Designing a minibinder for a bacterial oxidoreductase

A phenylalanine in a loop near the end of the target chain offers its ring to several binder side chains at once. The target is an NAD(P)-dependent oxidoreductase from the Terrabacteria group, possibly a single domain of it, and the minibinder has 74 residues. Every structure and binding effect described here is computed, not measured.

Target: MAPGTIGLLHPGEMGAAVGGVLRDRGQRVVWASEGRSAETRKRVEEAGLEDAGSVEELVRRSEVILSVCPPHAALEVAASVAGFEGVFVDANAIAPATAREAEAVIVAGGGVCVDGGIIGPPPRADVTTRLYLSGAEADSIPGLFAESVLDARVLSGEVGTASRSFPAGARPG

Starting binder: MTLAEIIIKFLNENGIDVKEEVESDEDVINLFAFFVNKNDVSDLLKSIDESDLSEEEKEALKQFIKEIEESQYY

Folding the sequences together gives this model.
Amino acid sequence: MAPGTIGLLHPGEMGAAVGGVLRDRGQRVVWASEGRSAETRKRVEEAGLEDAGSVEELVRRSEVILSVCPPHAALEVAASVAGFEGVFVDANAIAPATAREAEAVIVAGGGVCVDGGIIGPPPRADVTTRLYLSGAEADSIPGLFAESVLDARVLSGEVGTASRSFPAGARPG
Amino acid sequence: MTLAEIIIKFLNENGIDVKEEVESDEDVINLFAFFVNKNDVSDLLKSIDESDLSEEEKEALKQFIKEIEESQYY
């Protein structure tokens, strides 16, 4: 069933498509238009996202925030929602040290961070798009995408650890 | 060996057993692509070079990594 409002930060092509999947499932999805281009607004309006105006208002309204942005922006995005006490999903292709830094920011603010990543093109019916997730609260996320064109999966144990830090050369032989 | 089999062999050499996470070759390939996206590519390439894989198998993995780097979305 639909949880409360889902916030989506920096909706590029991938982010807007992910938001659209959630909208198609009946979820309320908000974005923040402050500082964003007309191209971004057109993209997200086509996906059905609701404008919260500012990141501050998005944080206030959201129970889950999804970060789907260019990798170089990932840490700045996490810092922009410091103090968010809900579930922050960092679905960006970032180095493990950067991912740990972003998690530290979220945890320091009272939130829970779920690490993830998206494989494949923006989700649609004739492609495979997969969201892999790990972390303590990761199990709460796949239900948002149930029976949708986005295949969300939680990685556990050793595989989940490897997703955050591949132990090349450090592994005993 | 198929690409999926090469990936599994490589991951097993690194102590990563994915059998409970995958049900198909597509699952294996997607999961490895995720690892590529979440890790330093130079570390992965070094690990591949140091592996017991054949030269042909190493080249297959390196070509796949190149394809993943070229196909990222934002």

That phenylalanine is target F166, initially contacted by the binder's first and third helices and nearby loops. The binder's second helix lies across strands bearing target I119, R130 and Y132, while its tail reaches target M14 and several prolines. Replacements are always in the binder, and each design is compared with the parent sequence, the best so far.

1. Problem: What do E21D + K46S do? Solution: Predicted affinity is higher, and both replacements are carried forward. The shorter acid at loop position 21 keeps its hydrogen bond to target S156 and its contact with target V159, and adds a bond to the S156 backbone. Position 46, in the third helix, stays clear of the target. The closer loop fit may explain the gain, although neither replacement is tested alone.

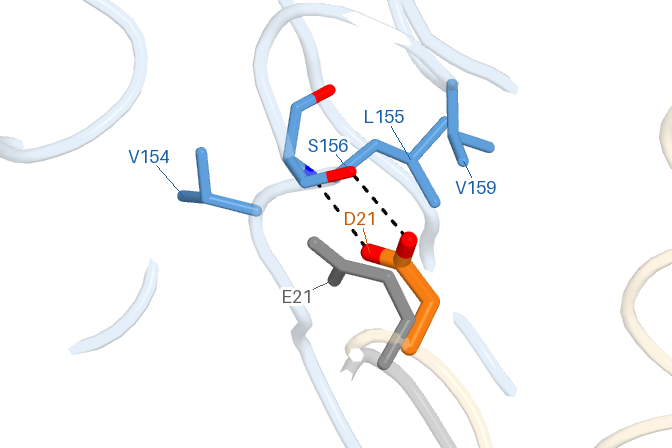
E21D near target S156 and V159, with the old side chain gray, the new one orange and target residues blue. Only one of the repeated predictions is pictured each time, with dashes for its possible hydrogen bonds; the description keeps to bonds found in a majority of the models.

2. Problem: How does D21Y + Y74M fare? Solution: It underperforms badly in silico, and no reliable binding pose emerges. In the parent sequence, binder D21 hydrogen-bonds to target S156, and the terminal Y74 rests on target P70 and P71. Swapping a small acid for a bulky ring, or that terminal ring for a flexible chain, could unsettle either site.

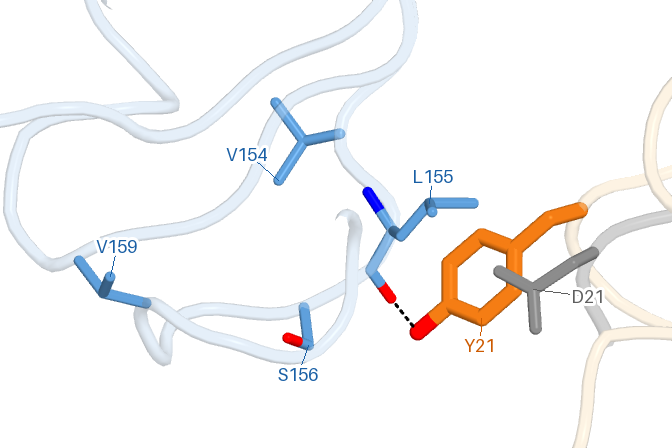
D21Y beside target L155, S156 and V159.

3. Problem: What follows from N30F + F34Y in the second helix? Solution: The pair is predicted to be beneficial and joins the parent sequence. Binder N30 touches target I119 and Y132; phenylalanine keeps those contacts and extends to target T128 and R130. Binder Y34 occupies much the same site as F34, among target G117, I119, Y132, L155 and S163. Broader nonpolar coverage from position 30 is a plausible cause, but the credit is shared.

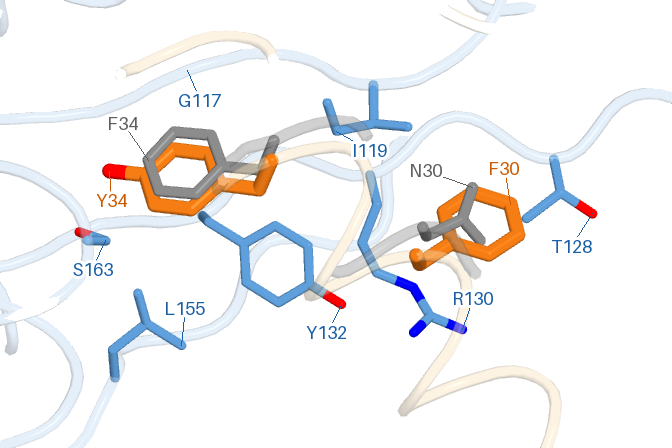
N30F and F34Y with target I119, T128, R130, Y132 and L155.

4. Problem: What happens with L11W + F30Y + Y34L + I48P? Solution: Predicted affinity is far lower, and the binder cannot be placed with confidence. Leucine removes the ring lying against target I119 and Y132 at position 34, while tryptophan adds bulk next to target F166. Binder I48 has no lasting target contact, but proline there could disrupt the third helix. The individual effects cannot be separated.

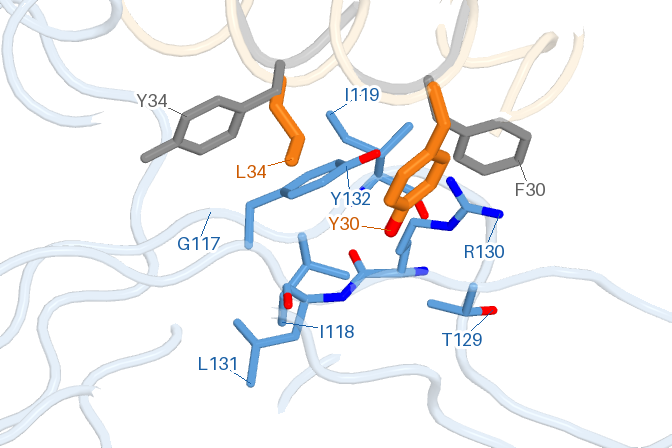
Y34L and F30Y near target I119, R130 and Y132, with the variant laid onto the earlier design's pose.

5. Problem: How do E26S + Y34M affect the second helix's interface? Solution: They are predicted to be severely damaging, leaving no dependable pose. Binder E26 only grazes target T128 and R130, whereas Y34 sits at the heart of the interface. Suspicion therefore falls mainly on methionine, which is hydrophobic but lacks a ring's broad, rigid face.

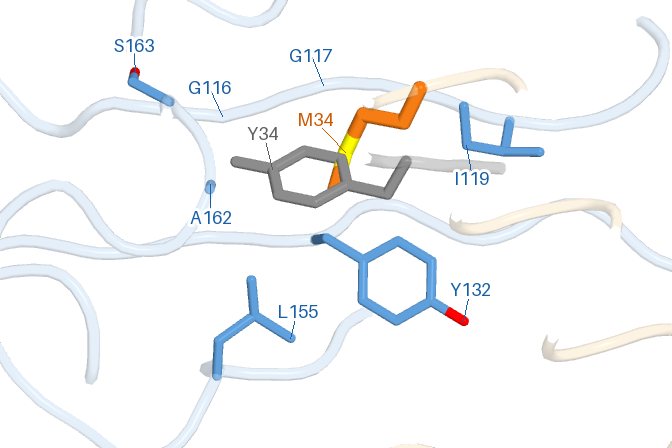
Y34M among target G117, I119, Y132 and L155.

6. Problem: What is the effect of V18I + D27Y + F30V + N37L? Solution: The design falls far below the parent sequence in silico, with its pose uncertain. Tyrosine cannot reproduce binder D27's salt bridges to target R130 and R153, and valine offers less surface than F30 at target I119 and Y132. Either could matter, though the replacements facing target V159 and A93, at positions 18 and 37, cannot be ruled out.

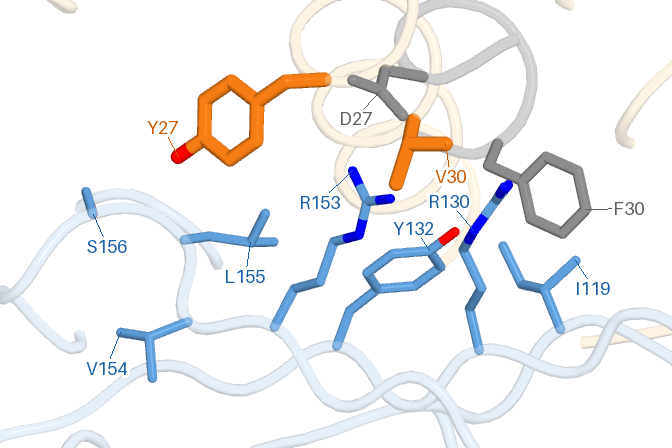
F30V and D27Y near target I119, R130, Y132 and R153.

7. Problem: How does M1S + V18I + N37I + E50N compare? Solution: It outperforms in silico and becomes the parent sequence. Binder N37 touches only target A93, whereas isoleucine also reaches target G117 and I119, plausibly extending the second helix's nonpolar face. Binder I18 keeps the loop's contact with target V159, and S1 and N50 have no persistent contacts. Position 37 offers the clearest explanation, though it is not isolated.

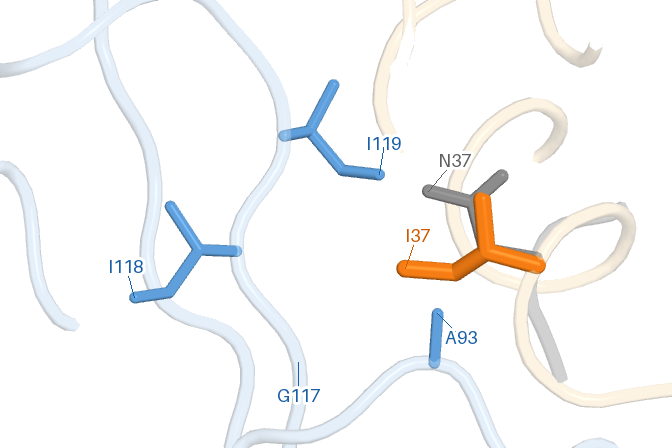
N37I beside target A93, G117 and I119.

8. Problem: What comes of D21H + L31I + A60E + Y73R? Solution: Predicted affinity is lower. Histidine stays near target S156 but loses aspartate's hydrogen bonds. Binder I31 gives up L31's backbone bond to target Y132 and its contact with target V159. In the tail, arginine abandons the patch that Y73 covers, target M14 and G120 to P122. Position 60 remains outside the interface, leaving several other plausible causes.

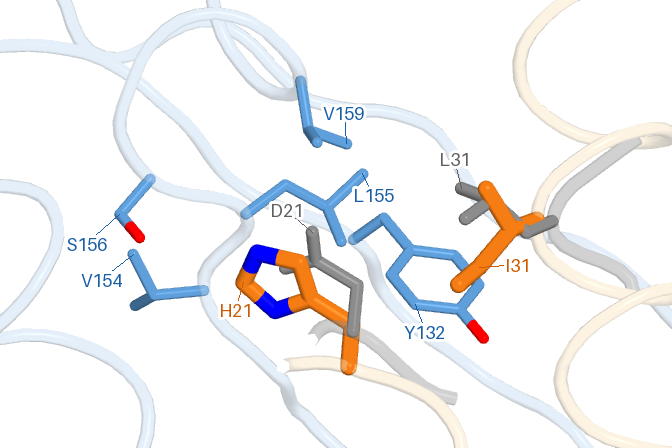
D21H and L31I with target Y132, L155, S156 and V159.

9. Problem: What about F30Y + Y73R? Solution: The combination is predicted to be deleterious. Binder Y30 keeps phenylalanine's contacts and adds a hydrogen bond to the backbone of target T128. As in design 8, however, R73 leaves its patch and binder Y74 loses its backbone bonds to target E13 and M14. The tail is the likelier cause, suggesting that a charged chain poorly replaces a ring against methionine and prolines.

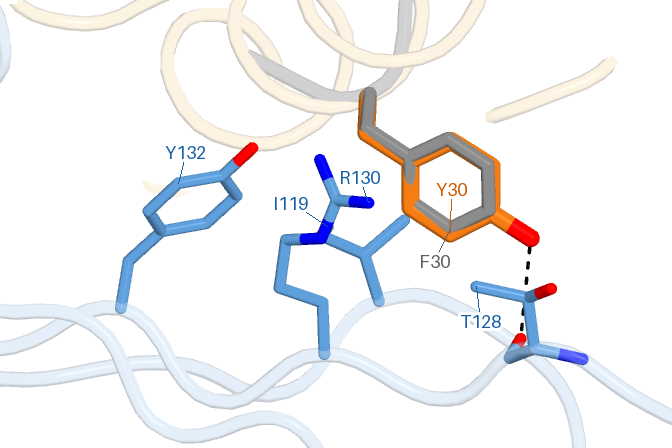
F30Y alongside target I119, T128, R130 and Y132.

10. Problem: How does the binder respond to F10Y + D27I + S47P + Y73K? Solution: Predicted affinity is much lower, and no convincing pose is found. Isoleucine removes the charge that pairs with target R130 and R153, lysine removes the tail ring at position 73, and proline may distort the third helix near target F166. Binder F10, which rests on F166, also gains a hydroxyl. Any of these could contribute.

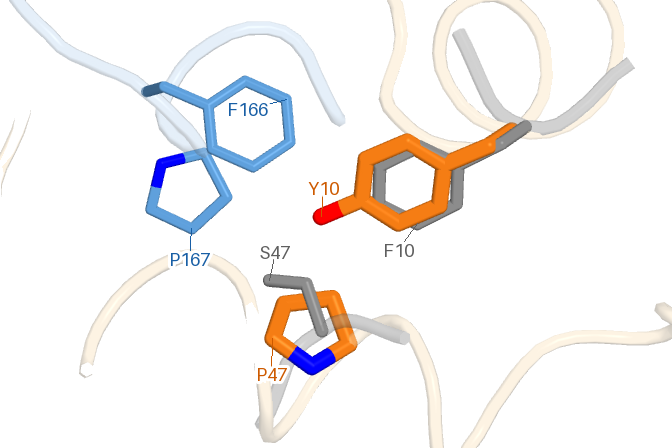
S47P and F10Y near target F166 and P167, with the variant laid onto the earlier design's pose.

11. Problem: What do L11I + D17E + E26Q + N39Q change? Solution: These replacements are predicted to be highly damaging. Binder N39 hydrogen-bonds to the backbone of target S163 and F166, but the longer glutamine makes no stable contact. Binder I11 and the unchanged F10 also lose touch with F166, while positions 17 and 26 have little contact to lose. Even chemically similar residues may thus loosen the cluster around F166.

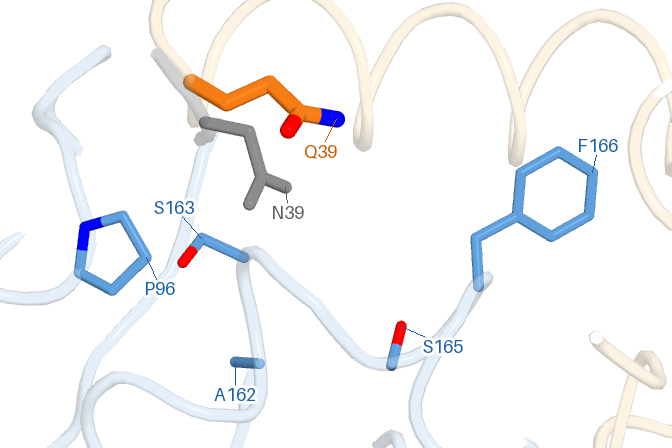
N39Q near target A162, S163 and F166.

12. Problem: How does E26Q + Y34F + I37W + Y73W perform? Solution: It underperforms by a wide margin in silico. Binder Q26 gains a hydrogen bond to target T128, and F34 keeps tyrosine's contacts except target S163. Binder W37 loses target A93 and G117, while W73 leaves the tail's patch for target I119. Since phenylalanine fits position 34 in the starting binder, the displaced tryptophans are likelier causes.

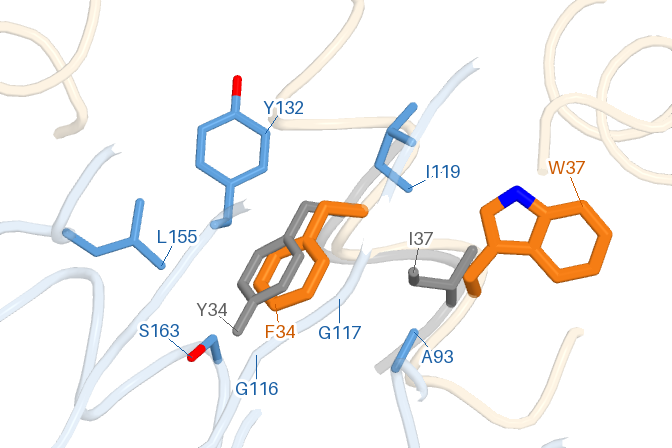
Y34F and I37W with target A93, G117, I119, Y132 and S163.

13. Problem: What results from L11Y + F30H + A33G + Y74A? Solution: The set is predicted to be strongly deleterious. Binder Y11 loses target F166, and the smaller, more polar H30 loses target T128. Glycine at 33 barely reaches target I119 and may weaken the helix. Alanine at 74 loses both the proline packing and the backbone bonds to target E13 and M14. The penalty may be cumulative.

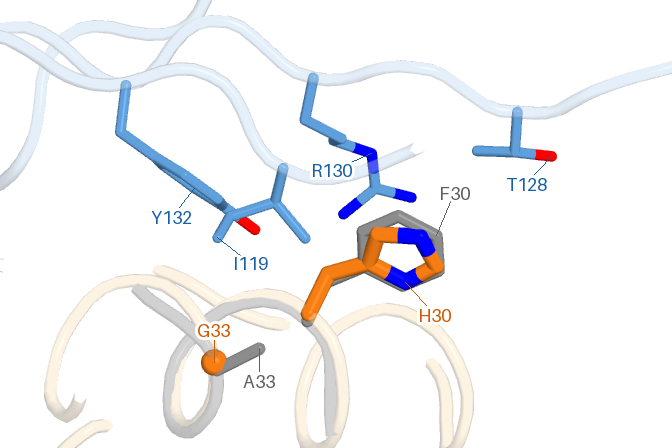
F30H and A33G near target I119, T128, R130 and Y132.

14. Problem: What do the neighboring replacements Y34M + F35L do? Solution: Predicted affinity is far lower. Binder M34 still touches target G117, I119 and Y132, but loses G116, L155 and S163. Binder L35 trades target V159 and S163 for R164, and binder I18 and D21 also leave V159. Together with design 5, this suggests that an aliphatic chain fills the central site poorly.

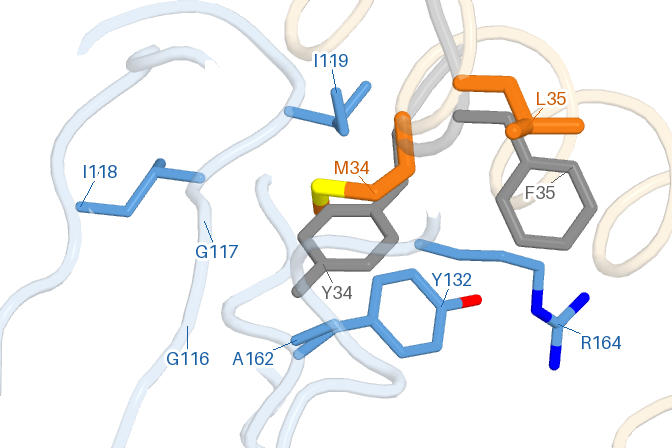
Y34M and F35L with target G117, I119, Y132 and R164.

15. Problem: Where do K38H + D40V leave the design? Solution: It underperforms in silico. Binder K38, ending the second helix, forms a salt bridge with target D115 and hydrogen bonds to the backbone of target N92 and G116. Shorter and usually uncharged, histidine keeps the G116 bond but otherwise turns to target R164. Position 40 remains peripheral, so the missing charge is a plausible cause. Binder Y74 also loses its backbone bonds, for reasons the contacts do not reveal.

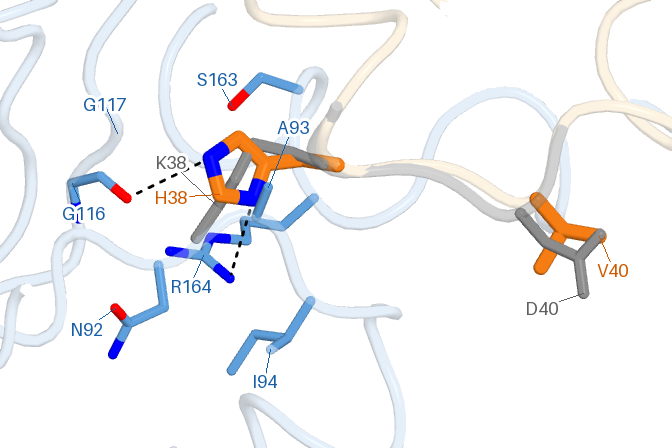
K38H and D40V near target N92, G116 and R164.

16. Problem: What is the outcome of E26H + Y74W? Solution: The pair is predicted to be damaging. Binder H26 gains packing against target T128. Binder W74, however, leaves target P70 and P71, loses the backbone bonds to target E13 and M14, and merely brushes target A93, I118 and I119. The larger ring may not fit where tyrosine anchors the tail.

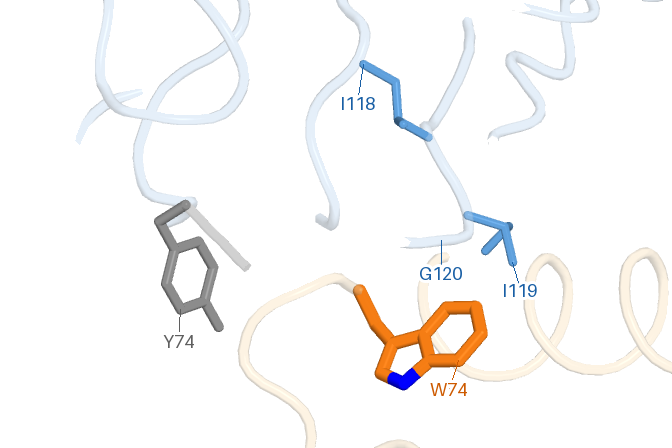
Y74W near target I118, I119 and G120, with the old binder laid onto the new pose.

17. Problem: How does A33W + Y34W + N39I + Y73W fare? Solution: Predicted affinity is much lower. Binder W33 still touches target I119, and W73 this time keeps the tail's patch. Binder W34 loses target G116, G117 and S163 while reaching G160. Binder I39 packs against target S163 and F166, but its side chain cannot supply asparagine's hydrogen bonds. Excess bulk at 34 and lost polarity at 39 may both contribute.

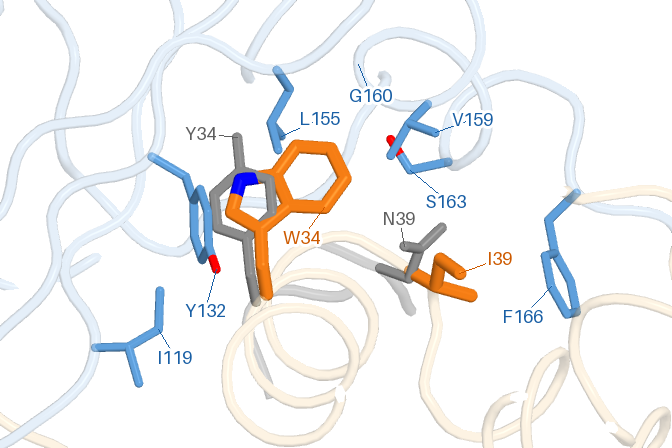
Y34W and N39I with target I119, Y132, L155, S163 and F166.

Design 7 is the best overall, with a confidently modelled interface and much higher predicted affinity than the starting binder. It carries M1S + V18I + E21D + N30F + F34Y + N37I + K46S + E50N.

Final binder: STLAEIIIKFLNENGIDIKEDVESDEDVIFLFAYFVIKNDVSDLLSSIDNSDLSEEEKEALKQFIKEIEESQYY

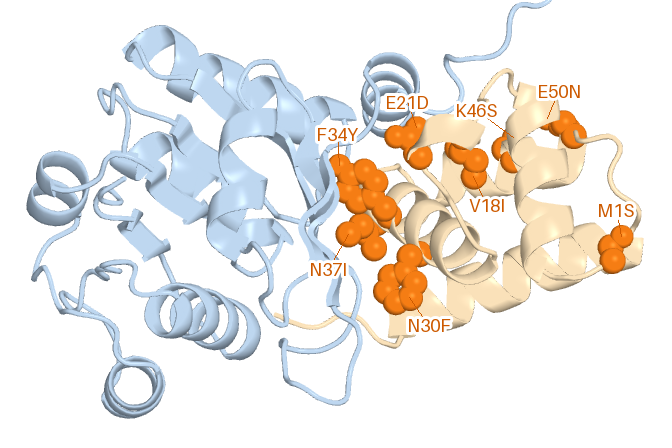
The final complex, with the target pale blue, the binder pale orange and side chains differing from the start as orange spheres.

What does this target want from a binder? With the caution that every design changes several residues, the predictions favor a nonpolar second helix across target G117, I119, Y132 and L155: phenylalanine at 30, tyrosine at 34 and isoleucine at 37, supported by binder L31 and F35. Around target F166, they favor keeping binder F10, L11, I16 and L44.

The favored polar contacts need suitable reach and charge: binder D21 for target S156, D27 for target R130 and R153, K38 for target D115, and N39 for the backbone of target S163 and F166. In the tail, the predictions favor tyrosines at 73 and 74 against target M14 and the prolines. They argue against aliphatic residues or tryptophan at 34, tryptophan at 37 or 74, a positive charge at 73, loss of the salt bridges, and proline within the third helix.